# Designing a minibinder for a Mucilaginibacter NTF2 fold protein

The target is an NTF2 fold domain-containing protein from Mucilaginibacter.

Target sequence: MPANEVKAYVTAGLNGQKQYPRKYPVSPIKITDEKSFVKAAEAALFPVYGEKKIKAERPYTVGNADCYWLMTGHLWSDLGGVFYIMINAKTGQVIYLTHGK

Starting binder sequence: SEERRERRRARREAIEAFLEAARAMKGSPEQARRIRQPLYMLVGGRGPGPDDDDEDEDSRELIARTRKMSPAEFKEFLIRFLEALLAADDAADD

Co-folded model of the target and the binder:
């Protein structure tokens, strides 16, 4: 993901949390790289949206800036939306989680 | 209140970051498809679960309209749209 797109995605998640604050879980999985982040992100997404739905949105797009790690699904068609998740890797706190429609 | 100022600042920062990304777009179909997600997060619904109401009438219409655009049309629309949002944010202090 290009660096300027990462900034847009991170600020979208921070803005989402500010506009629509919700309690999100803290990941028990320590995030140290892309692989561990994807595991943590799936673990948070699967209970909410369903494993089949989330996996159908592969390949994932991953971005990272500082402690923020974010992931979005792939939009296979012009219809519908995809998931978004951002996690603070320093604390494990899920910052924002949504799925477009 | 301070919460209201923080929400407004966060929204403005998101708009500014998107505008920077939009101006840097090369207009490929993949890039245009990818960047729709942050736009829809900015204007649309928000939260986990299937019973989240993430759309009002204006957001639904925006999504339908932008979905039909070519990558070049979407880039031009996105820049104009974000510039209008910034102008509206500036005017809200009046």
């Amino acid at each position: 993901m290009p660096a300027n797109e990462v900034k847009a995605y991170v600020t979208a998640g921070l803005n989402g949390q500010k506009q629509y604050p919700r309690k999100y879980p803290v990941s028990p999985i320590k995030i140290t790289d892309e692989k561990s982040f994807v595991k943590a992100a799936e673990a948070a997404l699967f209970p909410v949206y369903g494993e089949k739905k989330i996996k159908a949105e592969r390949p994932y797009t991953v971005g990272n800036a500082d402690c923020y790690w974010l992931m979005t699904g792939h939009l296979w068609s012009d219809l519908g939306g995809v998931f978004y998740i951002m996690i603070n890797a320093k604390t494990g706190q899920v910052i924002y989680l949504t799925h477009g429609k | 209140s301070e919460e209201r100022r923080e929400r407004r600042r966060a929204r403005r920062e998101a708009i500014e970051a998107f505008l920077e990304a939009a101006r840097a777009m090369k207009g490929s179909p993949e890039q245009a498809r990818r960047i729709r997600q942050p736009l829809y997060m900015l204007v649309g619904g928000r939260g986990p679960g299937p019973d989240d109401d993430d759309e009002d009438e204006d957001s639904r219409e925006l999504i339908a309209r932008t979905r039909k655009m070519s990558p070049a049309e979407f880039k031009e629309f996105l820049i104009r749209f974000l510039e209008a949002l910034l102008a509206a944010d500036d005017a809200a202090d009046d």

All structures and binding effects here, however plausible, are computed rather than measured.

## 1. Leu42 to Lys

Does changing the binder's Leu42 to Lys help or hurt predicted binding? It hurts badly. In the starting design, which serves as the baseline, this helix 2 leucine only grazes target Asn15. With lysine, the binder has no reliable modelled placement, so contacts cannot explain the loss. A charge may disrupt a hydrophobic spot within the binder itself.

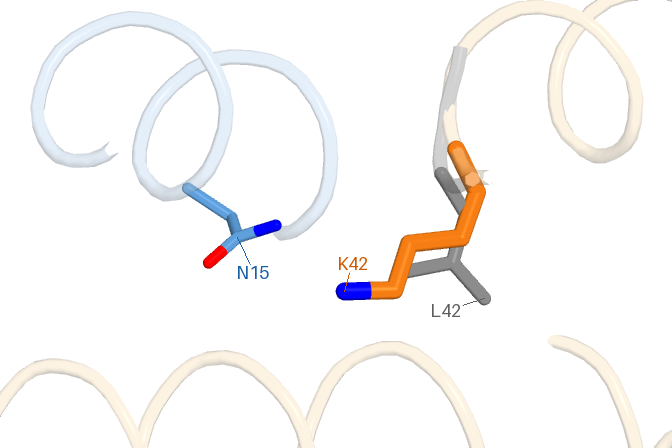
Leu42 to Lys near target Asn15, with the old side chain gray, the new one orange and target residues blue. In every panel, a dashed line is a polar contact in that particular model; the description keeps to bonds found in a majority of the models.

## 2. Gln31 to Ile, Gln37 to Asn, Pro48 to Glu

How do these three substitutions affect the computed favourability of binding? It falls steeply. In the baseline's helix 2, Gln31 hydrogen-bonds to target Glu5, while Gln37 lies against target Tyr9 and Val82 and bonds to the latter's backbone. Loop residue Pro48 rests on target Arg22, Tyr24 and Leu97. The variant cannot be positioned with confidence, and no single substitution can be blamed.

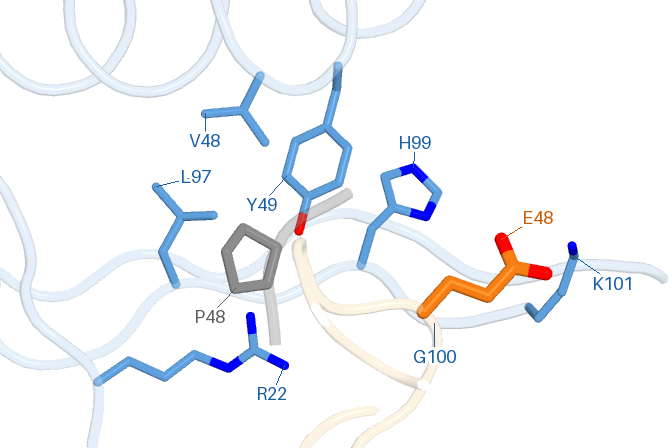
Pro48 to Glu, overlaid on the earlier pose, near target Arg22, Val48, Tyr49 and Leu97.

## 3. Ala24 to Thr

How does the Ala24 to Thr variant compare with the baseline in predicted affinity? It matches closely. On helix 1, alanine's marginal contact with target Asn4 becomes a hydrogen bond, but binder Glu20 loses its salt bridge to target Lys7. The gains and losses may cancel.

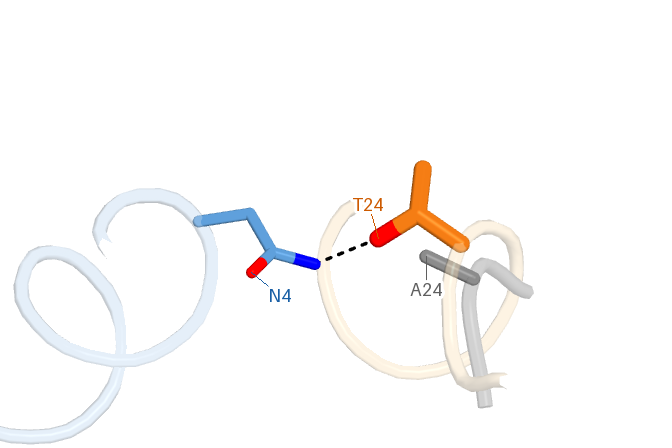
Ala24 to Thr beside target Asn4.

## 4. Ala10 to Val

In modelled binding, is Ala10 to Val an improvement or a regression? An improvement, and it becomes the baseline. This helix 1 alanine touches target Lys18, whereas valine also reaches target Asn15. Its branched side chain probably fills space against the target's helix. Elsewhere, binder Gln37 gains a hydrogen bond to the backbone of target Phe83, and binder Glu6 loses its salt bridge to target Lys18.

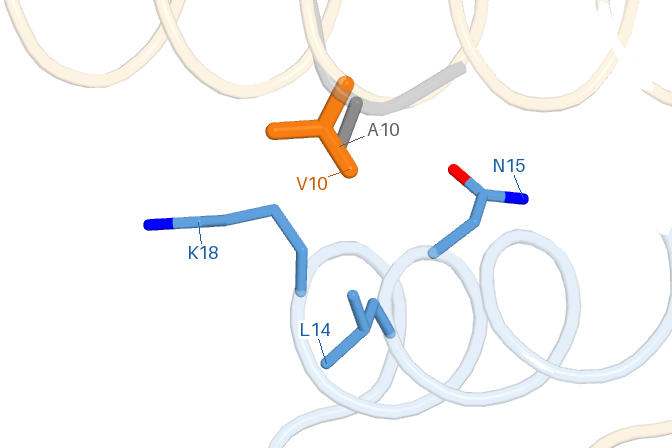
Ala10 to Val among target Leu14, Asn15 and Lys18.

## 5. Pro48 to Gly

Is Pro48 to Gly expected to help or hurt binding? Neither. Proline bonds through its backbone to target Arg22 and nestles against target Tyr24 and Leu97. Glycine instead hydrogen-bonds to that tyrosine and to the leucine's backbone. Unlike proline it has a backbone NH to donate, but lost packing and a floppier loop may offset the benefit.

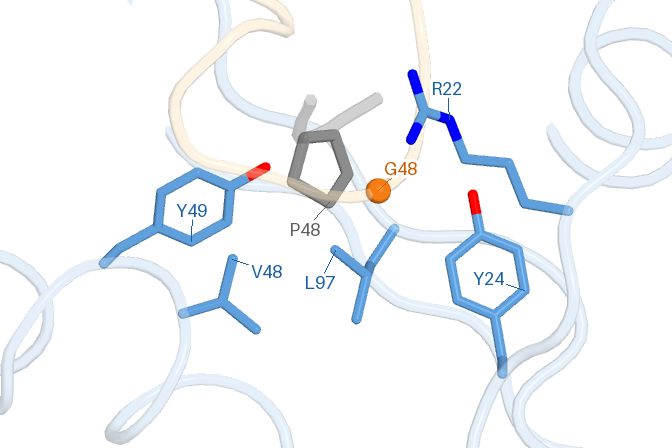
Pro48 to Gly near target Arg22, Tyr24 and Leu97.

## 6. Glu6 to His

What does Glu6 to His do to the predicted favourability of binding? It goes down. Both residues lean on target Lys18 from helix 1, and histidine adds a hydrogen bond. However, removing a negative charge beside a lysine may be costly, and binder Asp53 also loses its salt bridge to target Lys101.

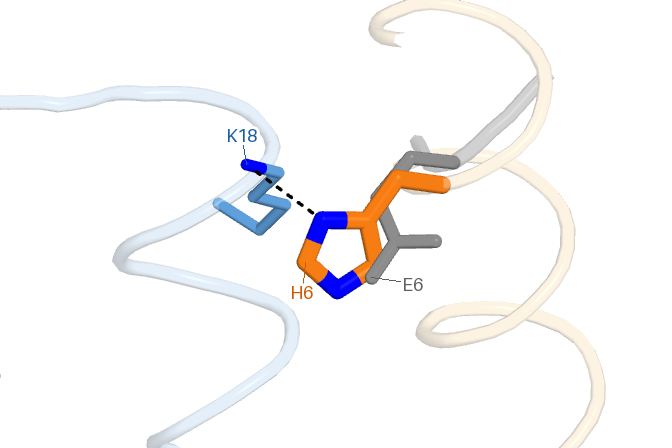
Glu6 to His beside target Lys18.

## 7. Ala24 to Gly

Where does Ala24 to Gly stand against the baseline in computed affinity? About level. Glycine, like alanine, only skims target Asn4. With threonine also neutral, this position seems to contribute little.

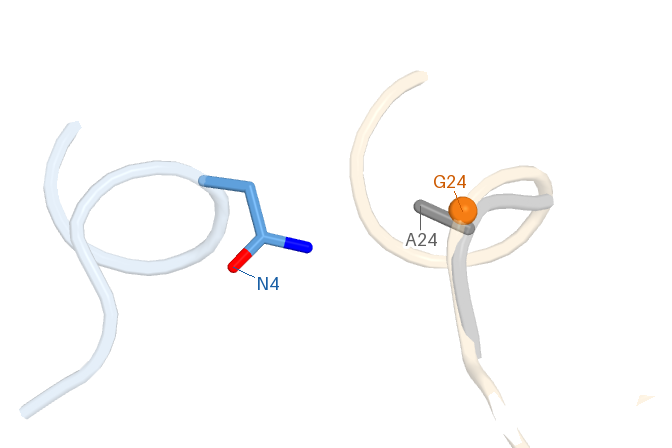
Ala24 to Gly beside target Asn4.

## 8. Asp51 to Gly

Does Asp51 to Gly improve predicted binding or set it back? Neither; it performs on par. Neither residue keeps a lasting contact with the target from this loop position, which probably explains why the charge is dispensable here.

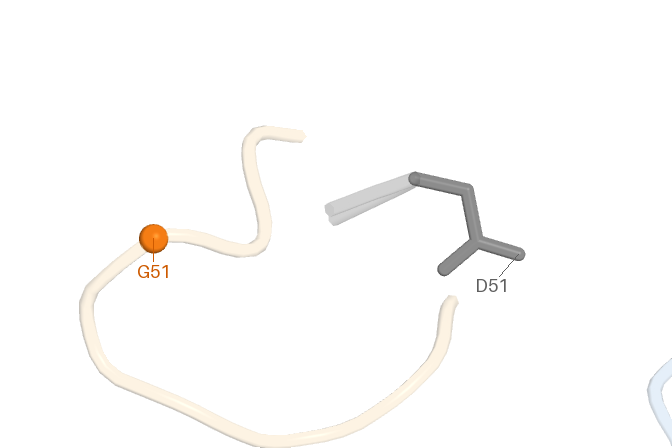
Asp51 to Gly, with the old binder overlaid on the new pose and no target residue close enough to draw.

## 9. Asp52 to Glu

Does Asp52 to Glu help or hurt in the model? Neither. The loop aspartate's backbone bonds to target Lys101, while the longer glutamate forms a salt bridge with target Arg22. One polar contact apparently replaces another of similar value.

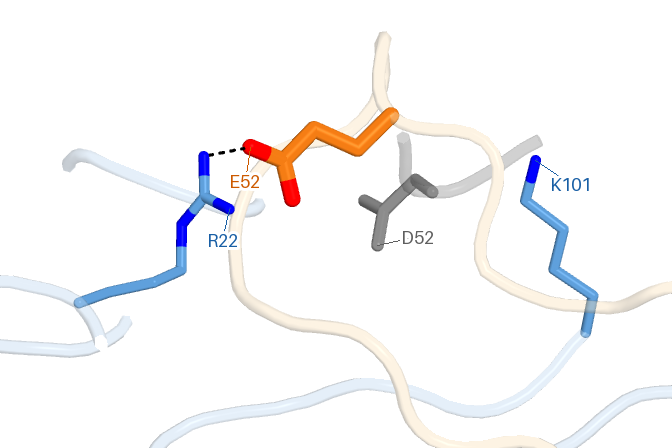
Asp52 to Glu with target Arg22 and Lys101.

## 10. Leu42 to Ser

How does the computed favourability of binding respond to Leu42 to Ser? It drops sharply. Serine brushes target Asn15 just as leucine does, so the direct contact explains little. Since both a small polar residue and a long charged one fare so poorly, leucine's hydrophobic bulk may hold the binder's helices in shape.

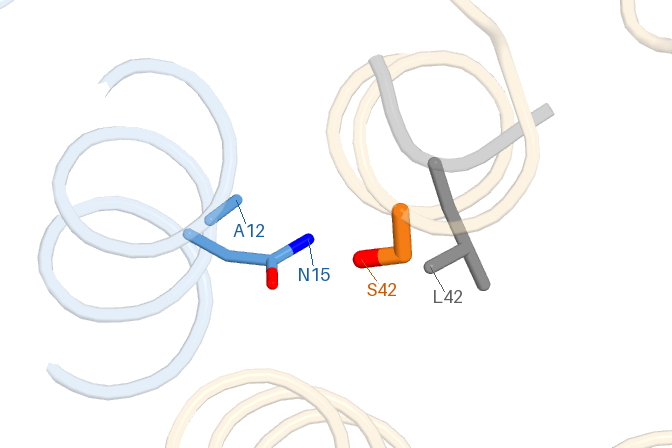
Leu42 to Ser near target Ala12 and Asn15.

## 11. Val10 to Leu

How does Val10 to Leu compare with the baseline in expected affinity? It falls far short. Leucine keeps valine's contact with target Lys18 but loses the one with target Asn15, and binder Arg46 no longer lies against target Tyr20. The site seems to have a size limit: alanine underfills it, valine fits, and leucine may nudge the binder out of position.

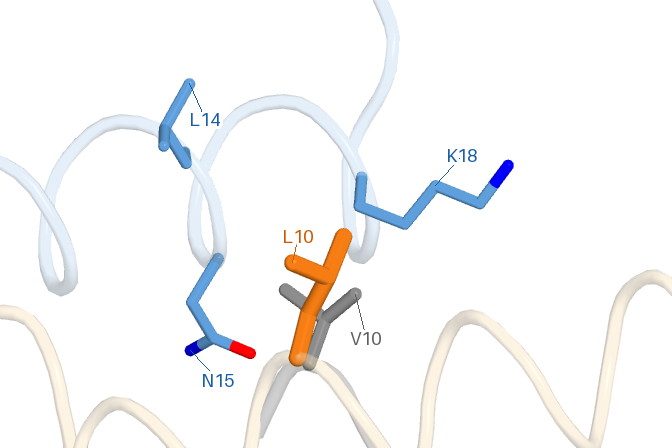
Val10 to Leu among target Leu14, Asn15 and Lys18.

## 12. Pro38 to Leu

For predicted binding, is Pro38 to Leu an improvement or a regression? An improvement, and it is carried forward. Proline in helix 2 touches target Tyr9, while leucine covers target Ala8 as well. Nearby, binder Arg34 and Ile35 settle against target Pro2 and Glu5, respectively, although binder Gln37 loses some contacts. Leucine probably buries more nonpolar surface, and removing proline may also steady the helix.

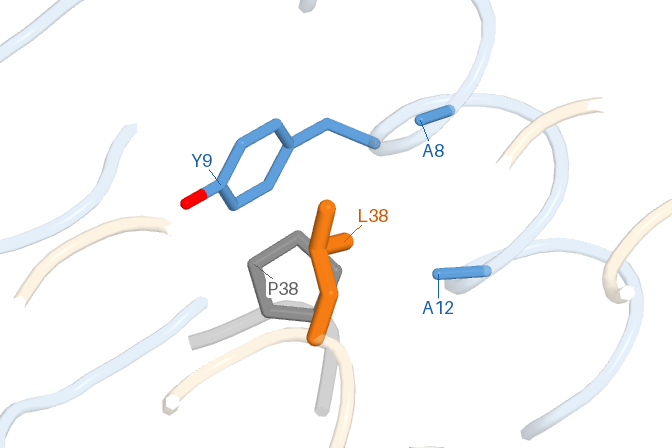
Pro38 to Leu near target Ala8, Tyr9 and Ala12.

## 13. Arg7 to Asn, Gln31 to Ile, Gly45 to Ala

Do these three substitutions help or hurt modelled binding? They hurt greatly. Asn7 preserves arginine's contacts with target Lys18 and Gln19. Ile31 cannot make glutamine's hydrogen bond to target Glu5. In the loop, Ala45 trades glycine's backbone bond to target Tyr96 for contact with target Thr98. Ile31 also appears in variant 2, which makes it a suspect, but it is never tested alone.

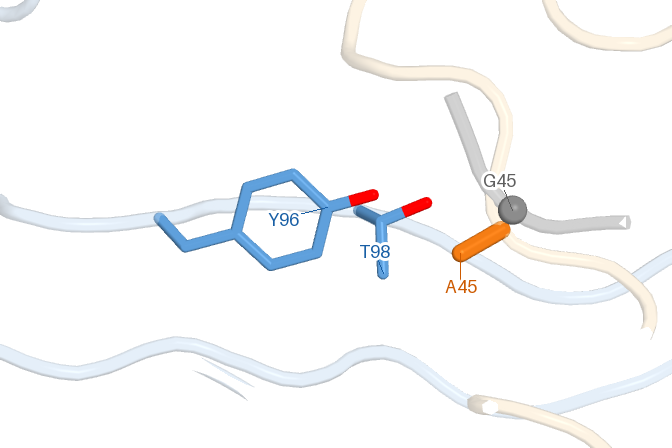
Gly45 to Ala near target Tyr96 and Thr98.

## 14. Phe18 to Leu, Tyr40 to Trp, Pro48 to Ala

How is the predicted favourability of binding affected by this trio? It goes up, and all three enter the baseline. On helix 1, Leu18 is as marginal to target Ala8 as phenylalanine was. On helix 2, Trp40 gives up tyrosine's hydrogen bond to the backbone of target His99, but its broader ring covers target Thr98 as well as His99 and Gly100.

Ala48 loses proline's packing on target Tyr24 and Val48, while keeping its contacts with target Arg22 and Leu97. Its backbone gains bonds to that tyrosine and to the leucine's backbone, as glycine's did, perhaps with less flexibility. Binder Gln37 also shifts, bonding to target Tyr9 and the Phe83 backbone. The credit cannot be divided among the substitutions.

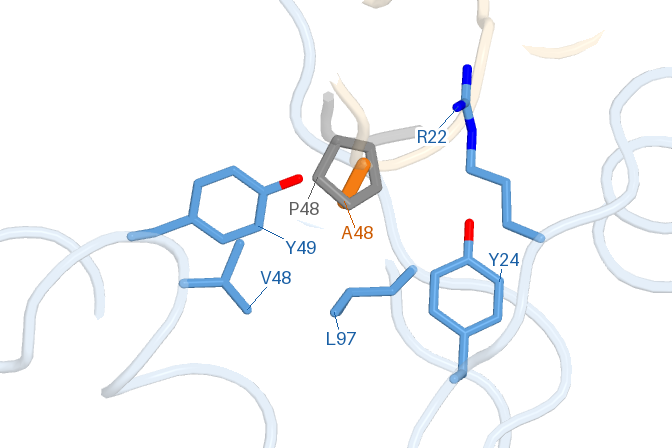
Pro48 to Ala near target Arg22, Tyr24 and Leu97.

## 15. Arg11 to Glu, Ala17 to Ile, Arg67 to Lys

How does this variant compare with the baseline in computed affinity? It is about equal. Glu11 loses arginine's backbone bond to target Asn15. Further along helix 1, Ile17 meets the same target residues as alanine: Lys7, Ala8 and Thr11. On helix 3, Lys67 retains arginine's bonds to the backbone of target Asp78 and Gly80, so either positive donor appears to serve. Opposing effects could be hidden in the total.

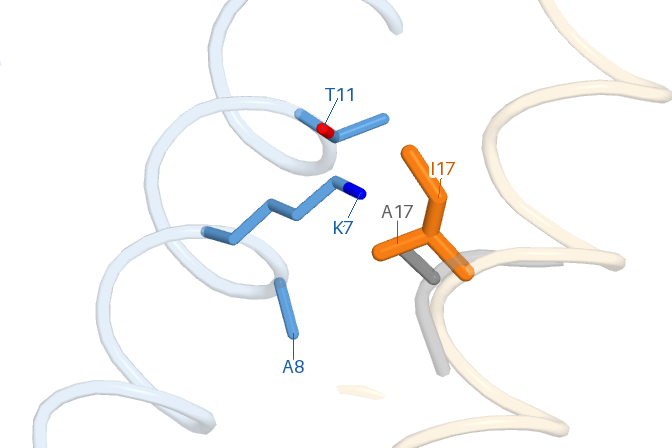
Ala17 to Ile against target Lys7, Ala8 and Thr11.

## 16. Arg7 to Ser, Leu18 to Phe, Glu55 to Arg

Is this combination a predicted improvement or a regression in binding? A regression. Ser7 keeps the backbone bond to target Gln19 but loses arginine's packing against target Lys18. The restored Phe18, like leucine, scarcely reaches target Ala8. Arg55 turns a faint contact with target Lys101 into a bond to its backbone, but brings a positive charge near that lysine. Lost packing or repulsion could be responsible, though neither is isolated.

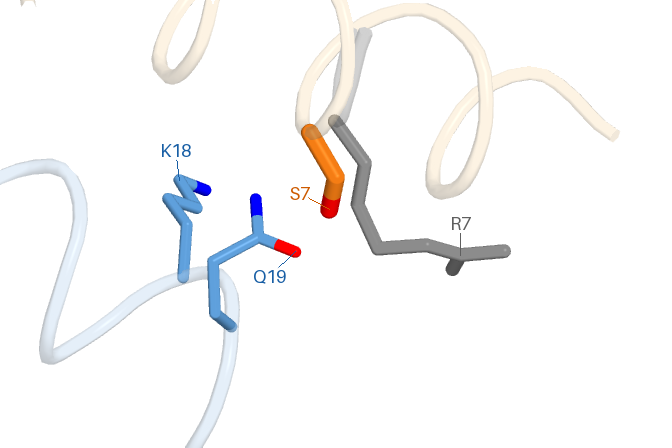
Arg7 to Ser near target Lys18 and Gln19.

## 17. Leu38 to Tyr

Should Leu38 to Tyr help or hurt binding, by prediction? It hurts. Tyrosine keeps leucine's contacts with target Ala8 and Tyr9, reaches target Ala12 and bonds to the target's Ala8 backbone. Yet binder Gln37 loses its hold on target Tyr9 and Thr72, and binder Ala14 leaves target Thr11. The ring may be too bulky, gaining contacts at its neighbours' expense.

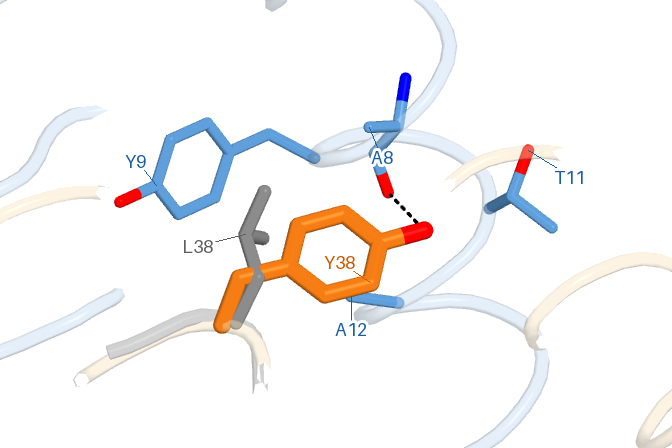
Leu38 to Tyr among target Ala8, Tyr9, Thr11 and Ala12.

## 18. Ala14 to Lys

What happens to the modelled favourability of binding with Ala14 to Lys? It plunges. Alanine sits against target Thr11 and Asn15. Lysine leaves the threonine, touches target Ala12 and hydrogen-bonds to target Gln19. Binder Arg7 and Arg11 lose their contacts along the same target helix, suggesting that the long side chain displaces helix 1.

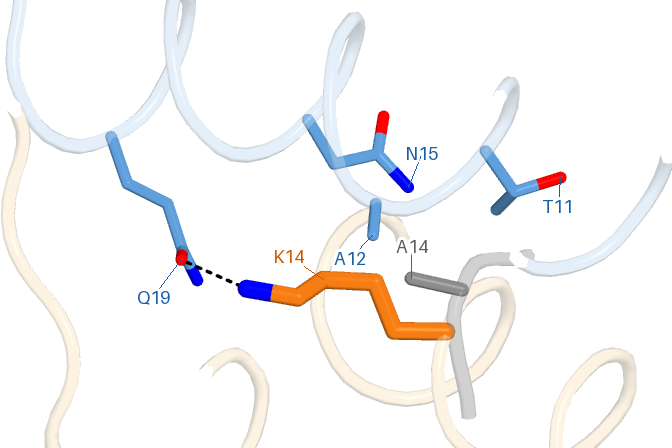
Ala14 to Lys among target Thr11, Ala12, Asn15 and Gln19.

## What the predictions favor

The best design is variant 14, which carries Ala10 to Val, Phe18 to Leu, Pro38 to Leu, Tyr40 to Trp and Pro48 to Ala. Its predicted binding is far better than the starting design's, and its interface is modelled with confidence.

Final binder sequence: SEERRERRRVRREAIEALLEAARAMKGSPEQARRIRQLLWMLVGGRGAGPDDDDEDEDSRELIARTRKMSPAEFKEFLIRFLEALLAADDAADD

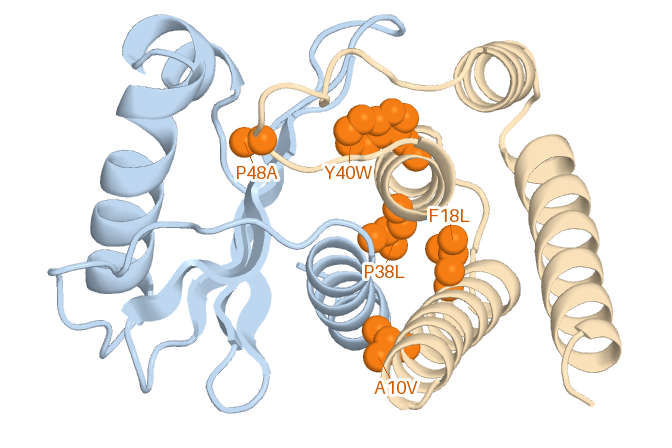
The final complex, with the target pale blue, the binder pale orange and side chains that differ from the start as orange spheres.

Against the target's helix from Lys7 to Gln19, the predictions favor compact, nonpolar binder side chains: valine at 10 and alanine at 14. On binder helix 2, they favor leucine at 38 over target Ala8 and Tyr9, and leucine at 42, probably for internal support. Binder Met41, never varied, covers target Ala12, Tyr84 and Tyr96. Tryptophan at 40 and alanine at 48 appear to suit the target's stretch from Leu97 to Gly100, offering a broad ring and a free backbone NH, though they improve the prediction only as part of a group.

Polar contacts surround this packing. Binder Gln31 and Arg34 meet target Glu5, binder Gln37 bonds to target Tyr9 and Phe83, and a positive residue at binder position 67 engages the target's loop backbone. Acidic binder residues face target Lys7, Arg22 and Lys101, while binder positions 24, 51 and 52 tolerate the substitutions tried.

The predictions argue against oversized side chains at binder positions 10, 14 and 38, polar ones at 42, and histidine in place of glutamate at 6. An extra hydrogen bond is no guarantee of better predicted binding, especially when it disturbs the fit around it.